The target is a UPF0147 family protein from Archaea.

Target sequence: MRMEVEEVIDALNELGEDSSVPKNVKRKISEMINNLKSDKDLSLKVNKSLSDLDDISNDVNIPTFVRTQIWGVASMLEKLE

Starting nanobody, numbered sequentially along the chain: EVQLVESGGGLVQPGGSLRLSCAASGVTLEVAASGWFRQAPGKGREFVATHRSYKGRVRTNYADSVKGRFTISRDNAGNSVYLQMNSLRAEDTAVYYCLFIFFLGPDSLSLVDYWGQGTQVTVSS

Backbone model:
């Protein structure tokens, strides 16, 4: 268990490395990666990460490509539950 | 081979309503998310609404500028997404684009996105 969590972490790493992603979003992504790598219960990690993605999604100034990537990651996370 | 066909745009008076439709064909992949963006002349592409569903649970999100006036919905059987636009205002004038994001396979978390060509909505008295 489970290549799927590592796929989500990989997607977040790729997004966090993109120079067009705002600095505050990159910081939030790093926090999510650290949380997902922790030994906490999977459901708790997933729900925390979904909440973080909702917060990012409410930022009206993020680039379109960032927003679509966040939607994709949210859908990946829901498959882990 | 994947085709997104948008319809329902047009000219409407302020306070009026339009319903946009977007049908995805040529694809058998599972939908990860779908939604609508818009672009007014001289501006960047702006988020309008998104729809995600998994195992019957539906999640929607809206730009603040359209909350309470626009409703996104989806027809799972037809791979279609809709945007009901009520109480339209001049600032809603834009080209509206639909977006589908698919999982690349039944056992894959990899994603692919497709955009429609856009449909014009003009709100003018």
């Amino acid at each position: 268990m489970r290549m799927e969590v590592e796929e989500v972490i990989d997607a977040l790493n790729e997004l966090g490395e993109d120079s067009s992603v705002p600095k505050n979003v990159k910081r939030k992504i790093s926090e999510m990666i650290n949380n997902l790598k922790s030994d906490k219960d999977l459901s708790l990690k997933v729900n925390k990460s979904l909440s973080d993605l909702d917060d990012i999604s409410n930022d009206v100034n993020i680039p379109t490509f960032v927003r679509t990537q966040i939607w994709g990651v949210a859908s990946m996370l829901e498959k882990l539950e | 081979e994947v085709q997104l066909v948008e319809s329902g745009g047009g000219l409407v008076q302020p306070g009026g309503s339009l319903r946009l439709s977007c049908a995805a064909s040529g694809v058998t992949l599972e939908v990860a998310a779908s939604g609508w963006f818009r672009q007014a002349p001289g501006k960047g592409r702006e988020f309008v609404a998104t729809h995600r569903s998994y195992k019957g649970r539906v999640r929607t999100n809206y730009a603040d500028s359209v909350k309470g006036r626009f409703t996104i919905s989806r027809d799972n059987a037809g791979n279609s997404v809709y945007l009901q636009m009520n109480s339209l205002r001049a600032e809603d004038t834009a080209v509206y684009y639909c977006l589908f994001i698919f999982f690349l396979g039944p056992d894959s978390l990899s994603l692919v996105d497709y955009w429609g060509q856009g449909t014009q909505v003009t709100v003018s008295s």

Every structure and binding outcome described here is a computational prediction, not a measurement.

Q: What does Tyr54Arg/Ile101Pro/Leu109Val, spanning CDR2 and CDR3, do to the starting nanobody, our first baseline?

A: Predicted binding is much weaker. In the baseline, Tyr54 lies against target Glu78 and Lys79, Ile101 against target Thr68 and Trp71, and Leu109 against target Glu4, Glu7, Met76 and Lys79. The mutant cannot be placed reliably, so the responsible edit is unknown.

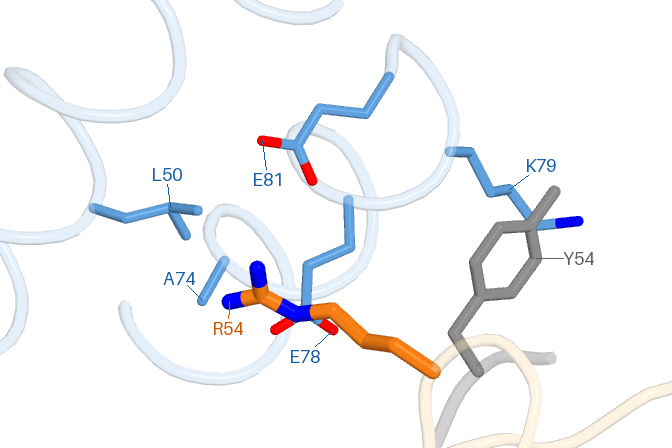
Tyr54Arg near target Glu78, Lys79 and Glu81, overlaid on the baseline pose, with the old side chain gray, the new one orange and target residues blue. The close-ups each come from a single predicted structure, whose polar contacts are dashed; only those that persist from model to model count as bonds in the text.

Q: How does Ala33Leu in CDR1 fare?

A: It is predicted to impair binding. Ala33 touches target Trp71, and leucine may be too long to fit beside that ring, although the mutant's pose is too uncertain to tell.

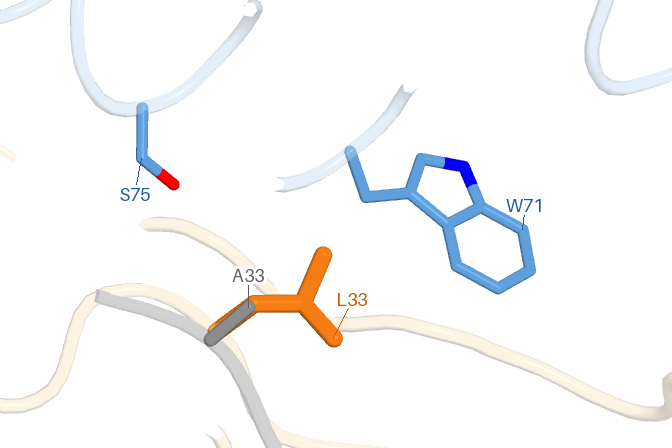
Ala33Leu with target Trp71 and Ser75.

Q: What about Leu109His in CDR3?

A: Predicted binding is essentially unchanged, and the baseline stays. Histidine remains against target Met76 but trades Glu4, Glu7 and Lys79 for Asp10, Ala11 and a hydrogen bond to Glu14. The old and new contacts seem roughly equivalent.

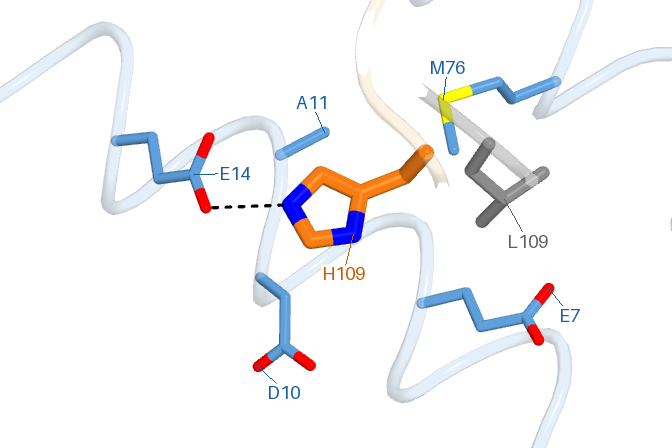
Leu109His with target Asp10, Ala11, Glu14 and Met76.

Q: What follows from Arg59Asp/Phe103Leu, in CDR2 and CDR3?

A: The predicted effect is negative. Arg59 forms a salt bridge with target Glu78, which aspartate would probably repel. Phe103 covers target Ser75 and Lys79, and leucine offers less surface. No dependable pose emerges to check either idea.

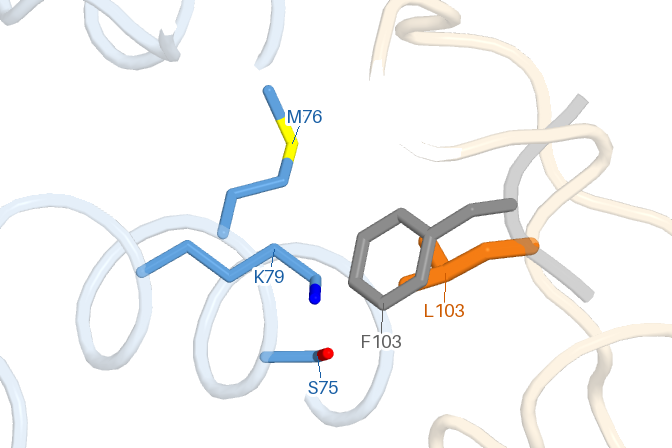
Phe103Leu with target Ser75, Met76 and Lys79.

Q: How does Arg52Ile/Phe103Lys/Leu109Phe, in the same loops, compare?

A: It is predicted to impair binding severely, and its placement is uncertain. Arg52 touches target Ala74 and pairs with Glu78, a salt bridge isoleucine cannot make. Lysine at 103 could also bring like charge toward target Lys79. The share of Leu109Phe is unknown.

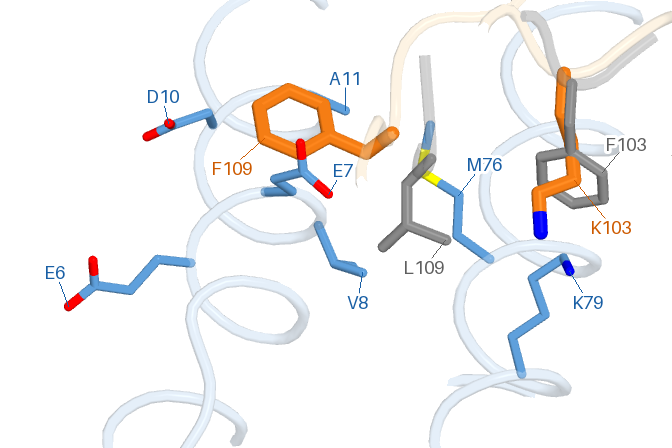
Leu109Phe and Phe103Lys with target Glu7, Met76 and Lys79.

Q: What happens with Tyr54Asn in CDR2 and Asp113Asn in CDR3?

A: Predicted binding is stronger, and this mutant becomes the baseline. Asn54 gives up tyrosine's contact with target Lys79 but hydrogen-bonds to Glu78. Asn113 hydrogen-bonds to target Thr68, where aspartate had no stable partner. Nearby, Arg52 reaches target Ser75 and Arg59 adds a salt bridge to target Glu81. Amides can donate as well as accept hydrogen bonds, which may suit both sites, but neither edit is tested alone.

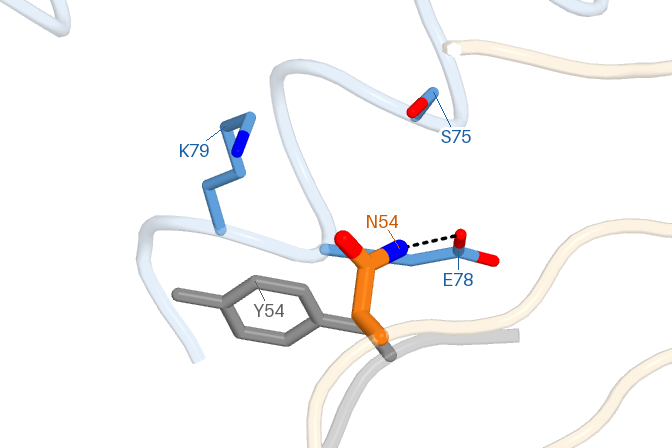
Tyr54Asn with target Ser75, Glu78 and Lys79.

Q: What does Asn54Tyr/Phe103His do to this baseline?

A: It is predicted to impair binding. Tyr54 regains target Lys79 but lacks the hydrogen bond to Glu78, and the recent gains of Arg52 and Arg59 vanish. His103 hydrogen-bonds to target Ser75 in place of phenylalanine's packing against Ser75 and Lys79.

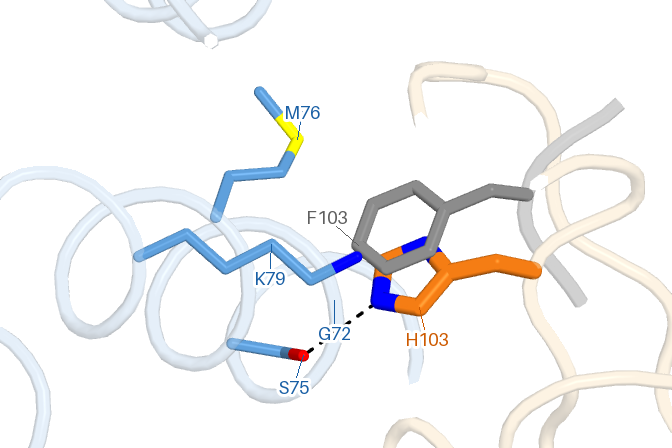
Phe103His with target Ser75, Met76 and Lys79.

Q: And Asn54Tyr/Ser110Glu?

A: The predicted effect is negative. Neither residue at CDR3 position 110 holds a lasting target contact, while Tyr54 comes with the same losses around target Ser75, Glu78 and Glu81. This suggests that asparagine leaves the neighboring arginines better placed, though the added charge could also matter.

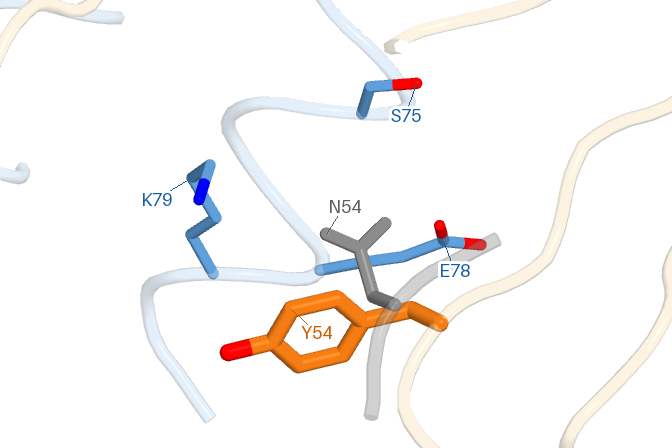
Asn54Tyr with target Ser75, Glu78 and Lys79.

Q: How does Arg57His in CDR2 turn out?

A: Predicted binding is weaker. The salt bridge to target Glu81 disappears, and the shorter, mostly neutral histidine finds no replacement. Asn54 also shifts its hydrogen bond to the backbone of target Glu78. This acidic patch appears to favor a long, positive side chain.

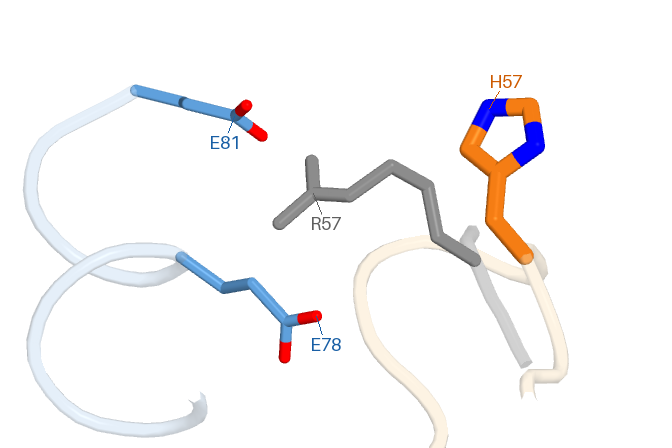
Arg57His with target Glu78 and Glu81.

Q: What is the effect of Ala33Val?

A: It is predicted to improve binding and joins the baseline. Alanine by now only grazes target Trp71, whereas valine sits against it. The binder's Arg52 and Asn61 also meet that ring, while Phe37 and Phe47 leave it. Given the leucine result, the space seems to fit a compact branched side chain better than a longer one.

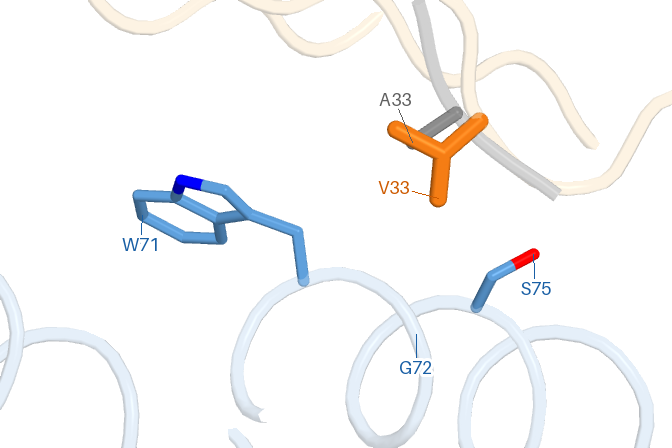
Ala33Val with target Trp71, Gly72 and Ser75.

Q: What does Thr50Phe in CDR2 bring?

A: Weaker binding is predicted. Threonine touches target Trp71, and phenylalanine extends to Arg67 and Thr68 as well. However, the binder's Phe37, Leu99 and Trp115 all lose target Thr68, so the ring probably crowds out existing packing.

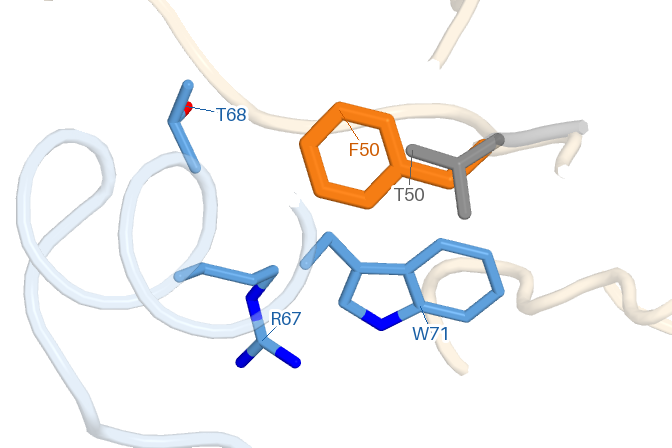
Thr50Phe with target Arg67, Thr68 and Trp71.

Q: What comes of Leu29Arg/Leu104Pro/Asp107Asn, in CDR1 and CDR3?

A: The predicted effect is positive, and all three edits enter the baseline. Pro104 rests against target Met76, where leucine had no stable contact. Phe103 gains target Met1 and Met3, Asn54 bonds to the target's Ser75 backbone, and Leu109 loses contacts. Proline may set the loop in a useful shape. Positions 29 and 107 have no steady target partner before or after, but indirect contributions remain possible.

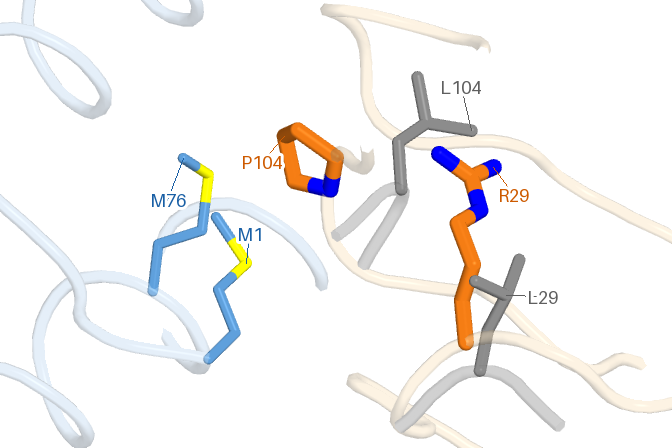
Leu104Pro and Leu29Arg with target Met1 and Met76.

Q: How does Val33Ile/Thr50Lys fare?

A: Predicted binding is far weaker. Both larger side chains still touch target Trp71, but Arg52 loses that ring, Ala32 loses its backbone hydrogen bond to target Ser75, and Phe47 leaves target Arg67. Crowding, or a charge in a nonpolar space, could explain this.

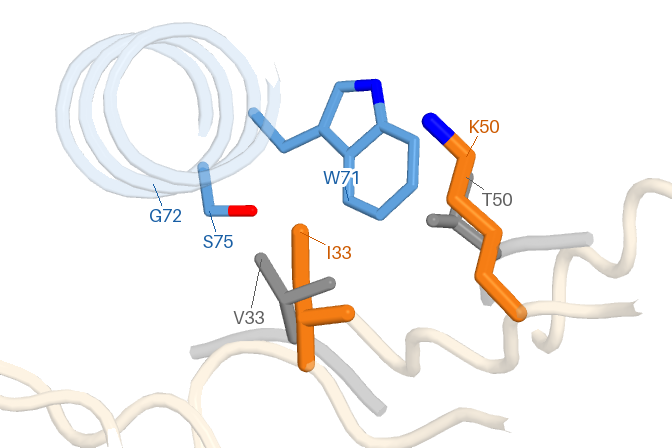
Val33Ile and Thr50Lys with target Trp71, Gly72 and Ser75.

Q: What about Glu30Lys/Leu111Trp/Asn113Ser, in CDR1 and CDR3?

A: The predicted effect is strongly negative, and no trustworthy pose results. Glu30 pairs with target Lys79 and bonds to the Met1 backbone, so lysine risks repulsion. Tryptophan may overfill the place of Leu111 against target Gly72 and Met76, and serine may fall short of target Thr68.

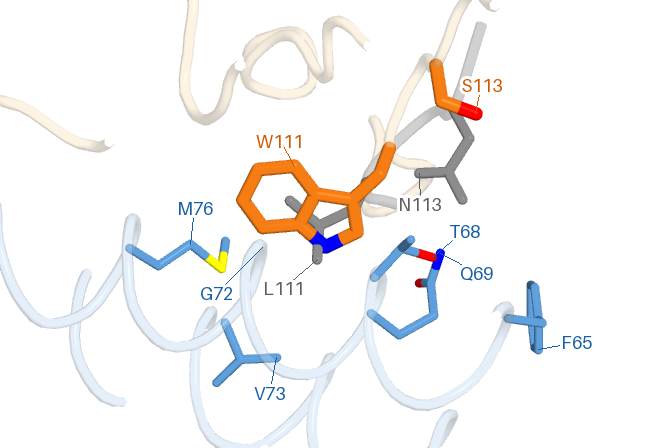
Leu111Trp and Asn113Ser with target Thr68, Gly72 and Met76.

Q: What does Ser34Ala in CDR1 do?

A: Predicted binding hardly moves, and the baseline keeps serine. Neither residue engages the target consistently, so the hydroxyl appears dispensable.

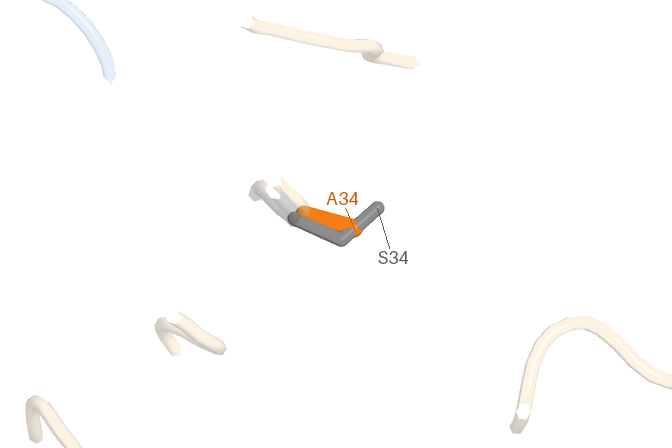
Ser34Ala, with no target residue close enough to be drawn.

Q: What happens with Asn54Tyr/Ile101Met?

A: This pair is predicted to impair binding greatly. Tyr54 bonds to the target's Lys79 backbone but forfeits asparagine's hydrogen bonds to Ser75, and the binder's Arg52, Lys55 and Phe103 each lose a contact. Met101 reaches beyond target Thr68 to Gln69 and Gly72, without evident benefit. The result fits a preference for asparagine at 54, though methionine may share the blame.

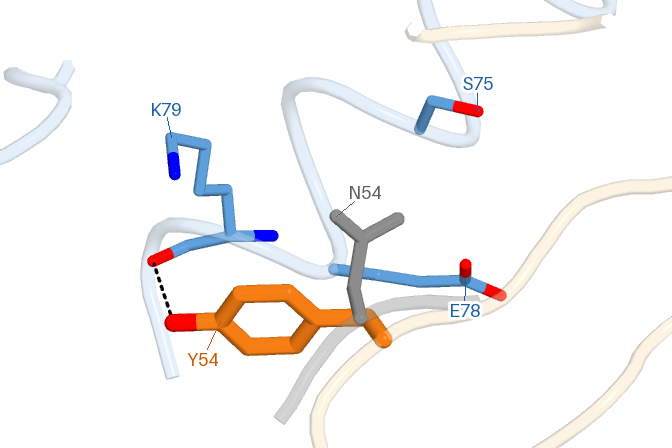
Asn54Tyr with target Ser75, Glu78 and Lys79.

Q: How does Thr50Glu/Arg59Tyr/Leu111Val compare?

A: Predicted binding is much weaker, and the pose shifts. Glu50 gains a salt bridge to target Arg67 and a hydrogen bond to Trp71, while Val111 retains target Gly72 and Met76. Tyr59, however, only brushes target Asp54, abandoning arginine's salt bridges to Glu78 and Glu81. Ala32 also loses target Ser75. The new polar contacts apparently cannot offset these losses.

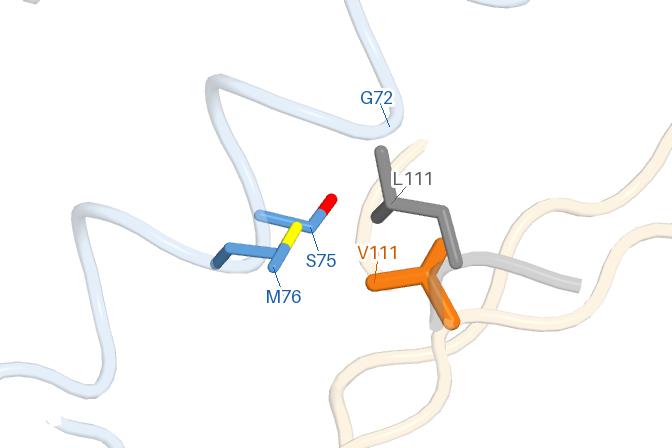
Leu111Val with target Gly72, Ser75 and Met76.

Q: What follows from Leu99Tyr/Phe103Pro in CDR3?

A: The predicted effect is sharply negative. Tyr99 touches target Thr68 as leucine does, but Pro103 keeps none of phenylalanine's contacts with target Met1, Met3, Ser75, Met76 and Lys79. The hydrogen bonds of Asn54 and Asn113 go too. Losing the ring is a plausible cause, perhaps compounded by a reshaped loop.

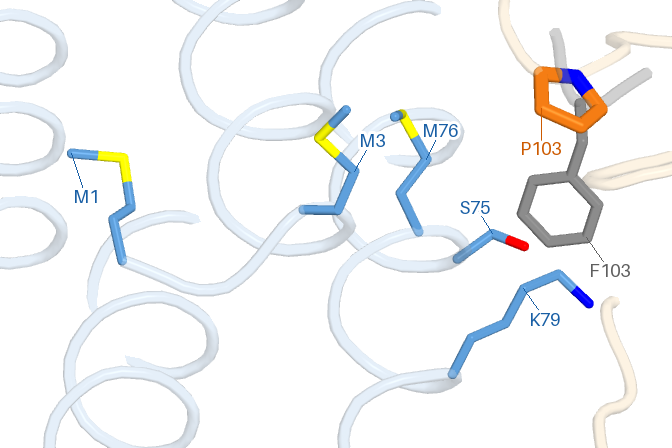
Phe103Pro with target Met1, Met3, Ser75, Met76 and Lys79.

Q: What does Glu30Tyr/Arg52Met/Leu111His do?

A: It is predicted to impair binding severely, with no reliable placement. The edits remove the charges that pair Glu30 with target Lys79 and Arg52 with target Glu78, and put a polar ring where Leu111 meets target Gly72 and Met76. Any of these could contribute.

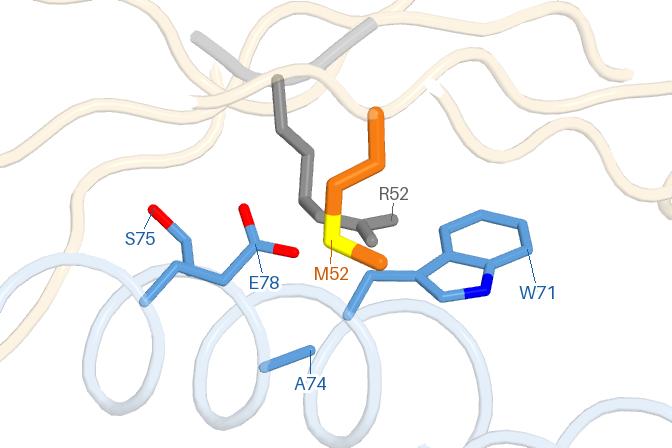
Arg52Met with target Trp71, Ser75 and Glu78.

The best design carries Leu29Arg/Ala33Val/Tyr54Asn/Leu104Pro/Asp107Asn/Asp113Asn. Its interface is modelled with confidence, and its predicted binding is far stronger than that of the starting nanobody.

Final sequence: EVQLVESGGGLVQPGGSLRLSCAASGVTREVAVSGWFRQAPGKGREFVATHRSNKGRVRTNYADSVKGRFTISRDNAGNSVYLQMNSLRAEDTAVYYCLFIFFPGPNSLSLVNYWGQGTQVTVSS

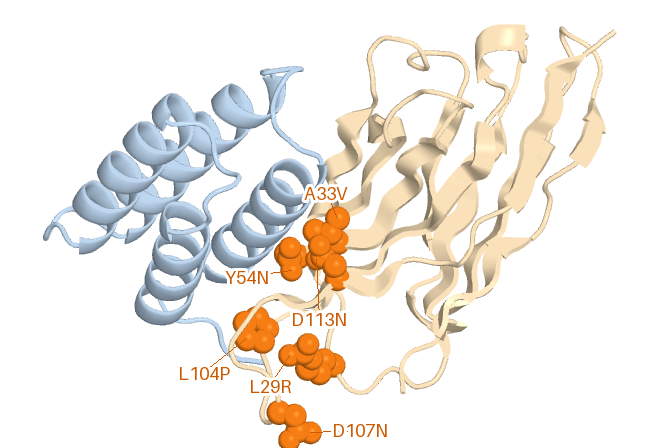
The final complex, with the target pale blue, the binder pale orange and side chains that differ from the start as orange spheres.

The predictions favor close, uncrowded packing along the target helix bearing Thr64, Thr68 and Trp71. Compact Val33 and Thr50 suit target Trp71, alongside binder Phe47, while Phe37, Leu99, Ile101 and Trp115 cover target Thr68. Around target Met76, they favor nonpolar Phe103, Pro104 and Leu111.

At the helix's end, the predictions favor complementary charge: arginines at binder positions 52 and 59 for target Glu78 and Glu81, and Glu30 for target Lys79. Arginine is also preferred to histidine at 57, although its salt bridge is not a steady feature of the final model. Asparagines at 54 and 113 supply hydrogen bonds to target Ser75 and Thr68. Several of these preferences rest on combined edits and are less certain than those at 33, 50 and 57.

The predictions argue against going larger than valine at 33 or threonine at 50, restoring tyrosine at 54, replacing Phe103, or removing the paired charges. Extra contacts at one position are a poor trade when its neighbors lose theirs.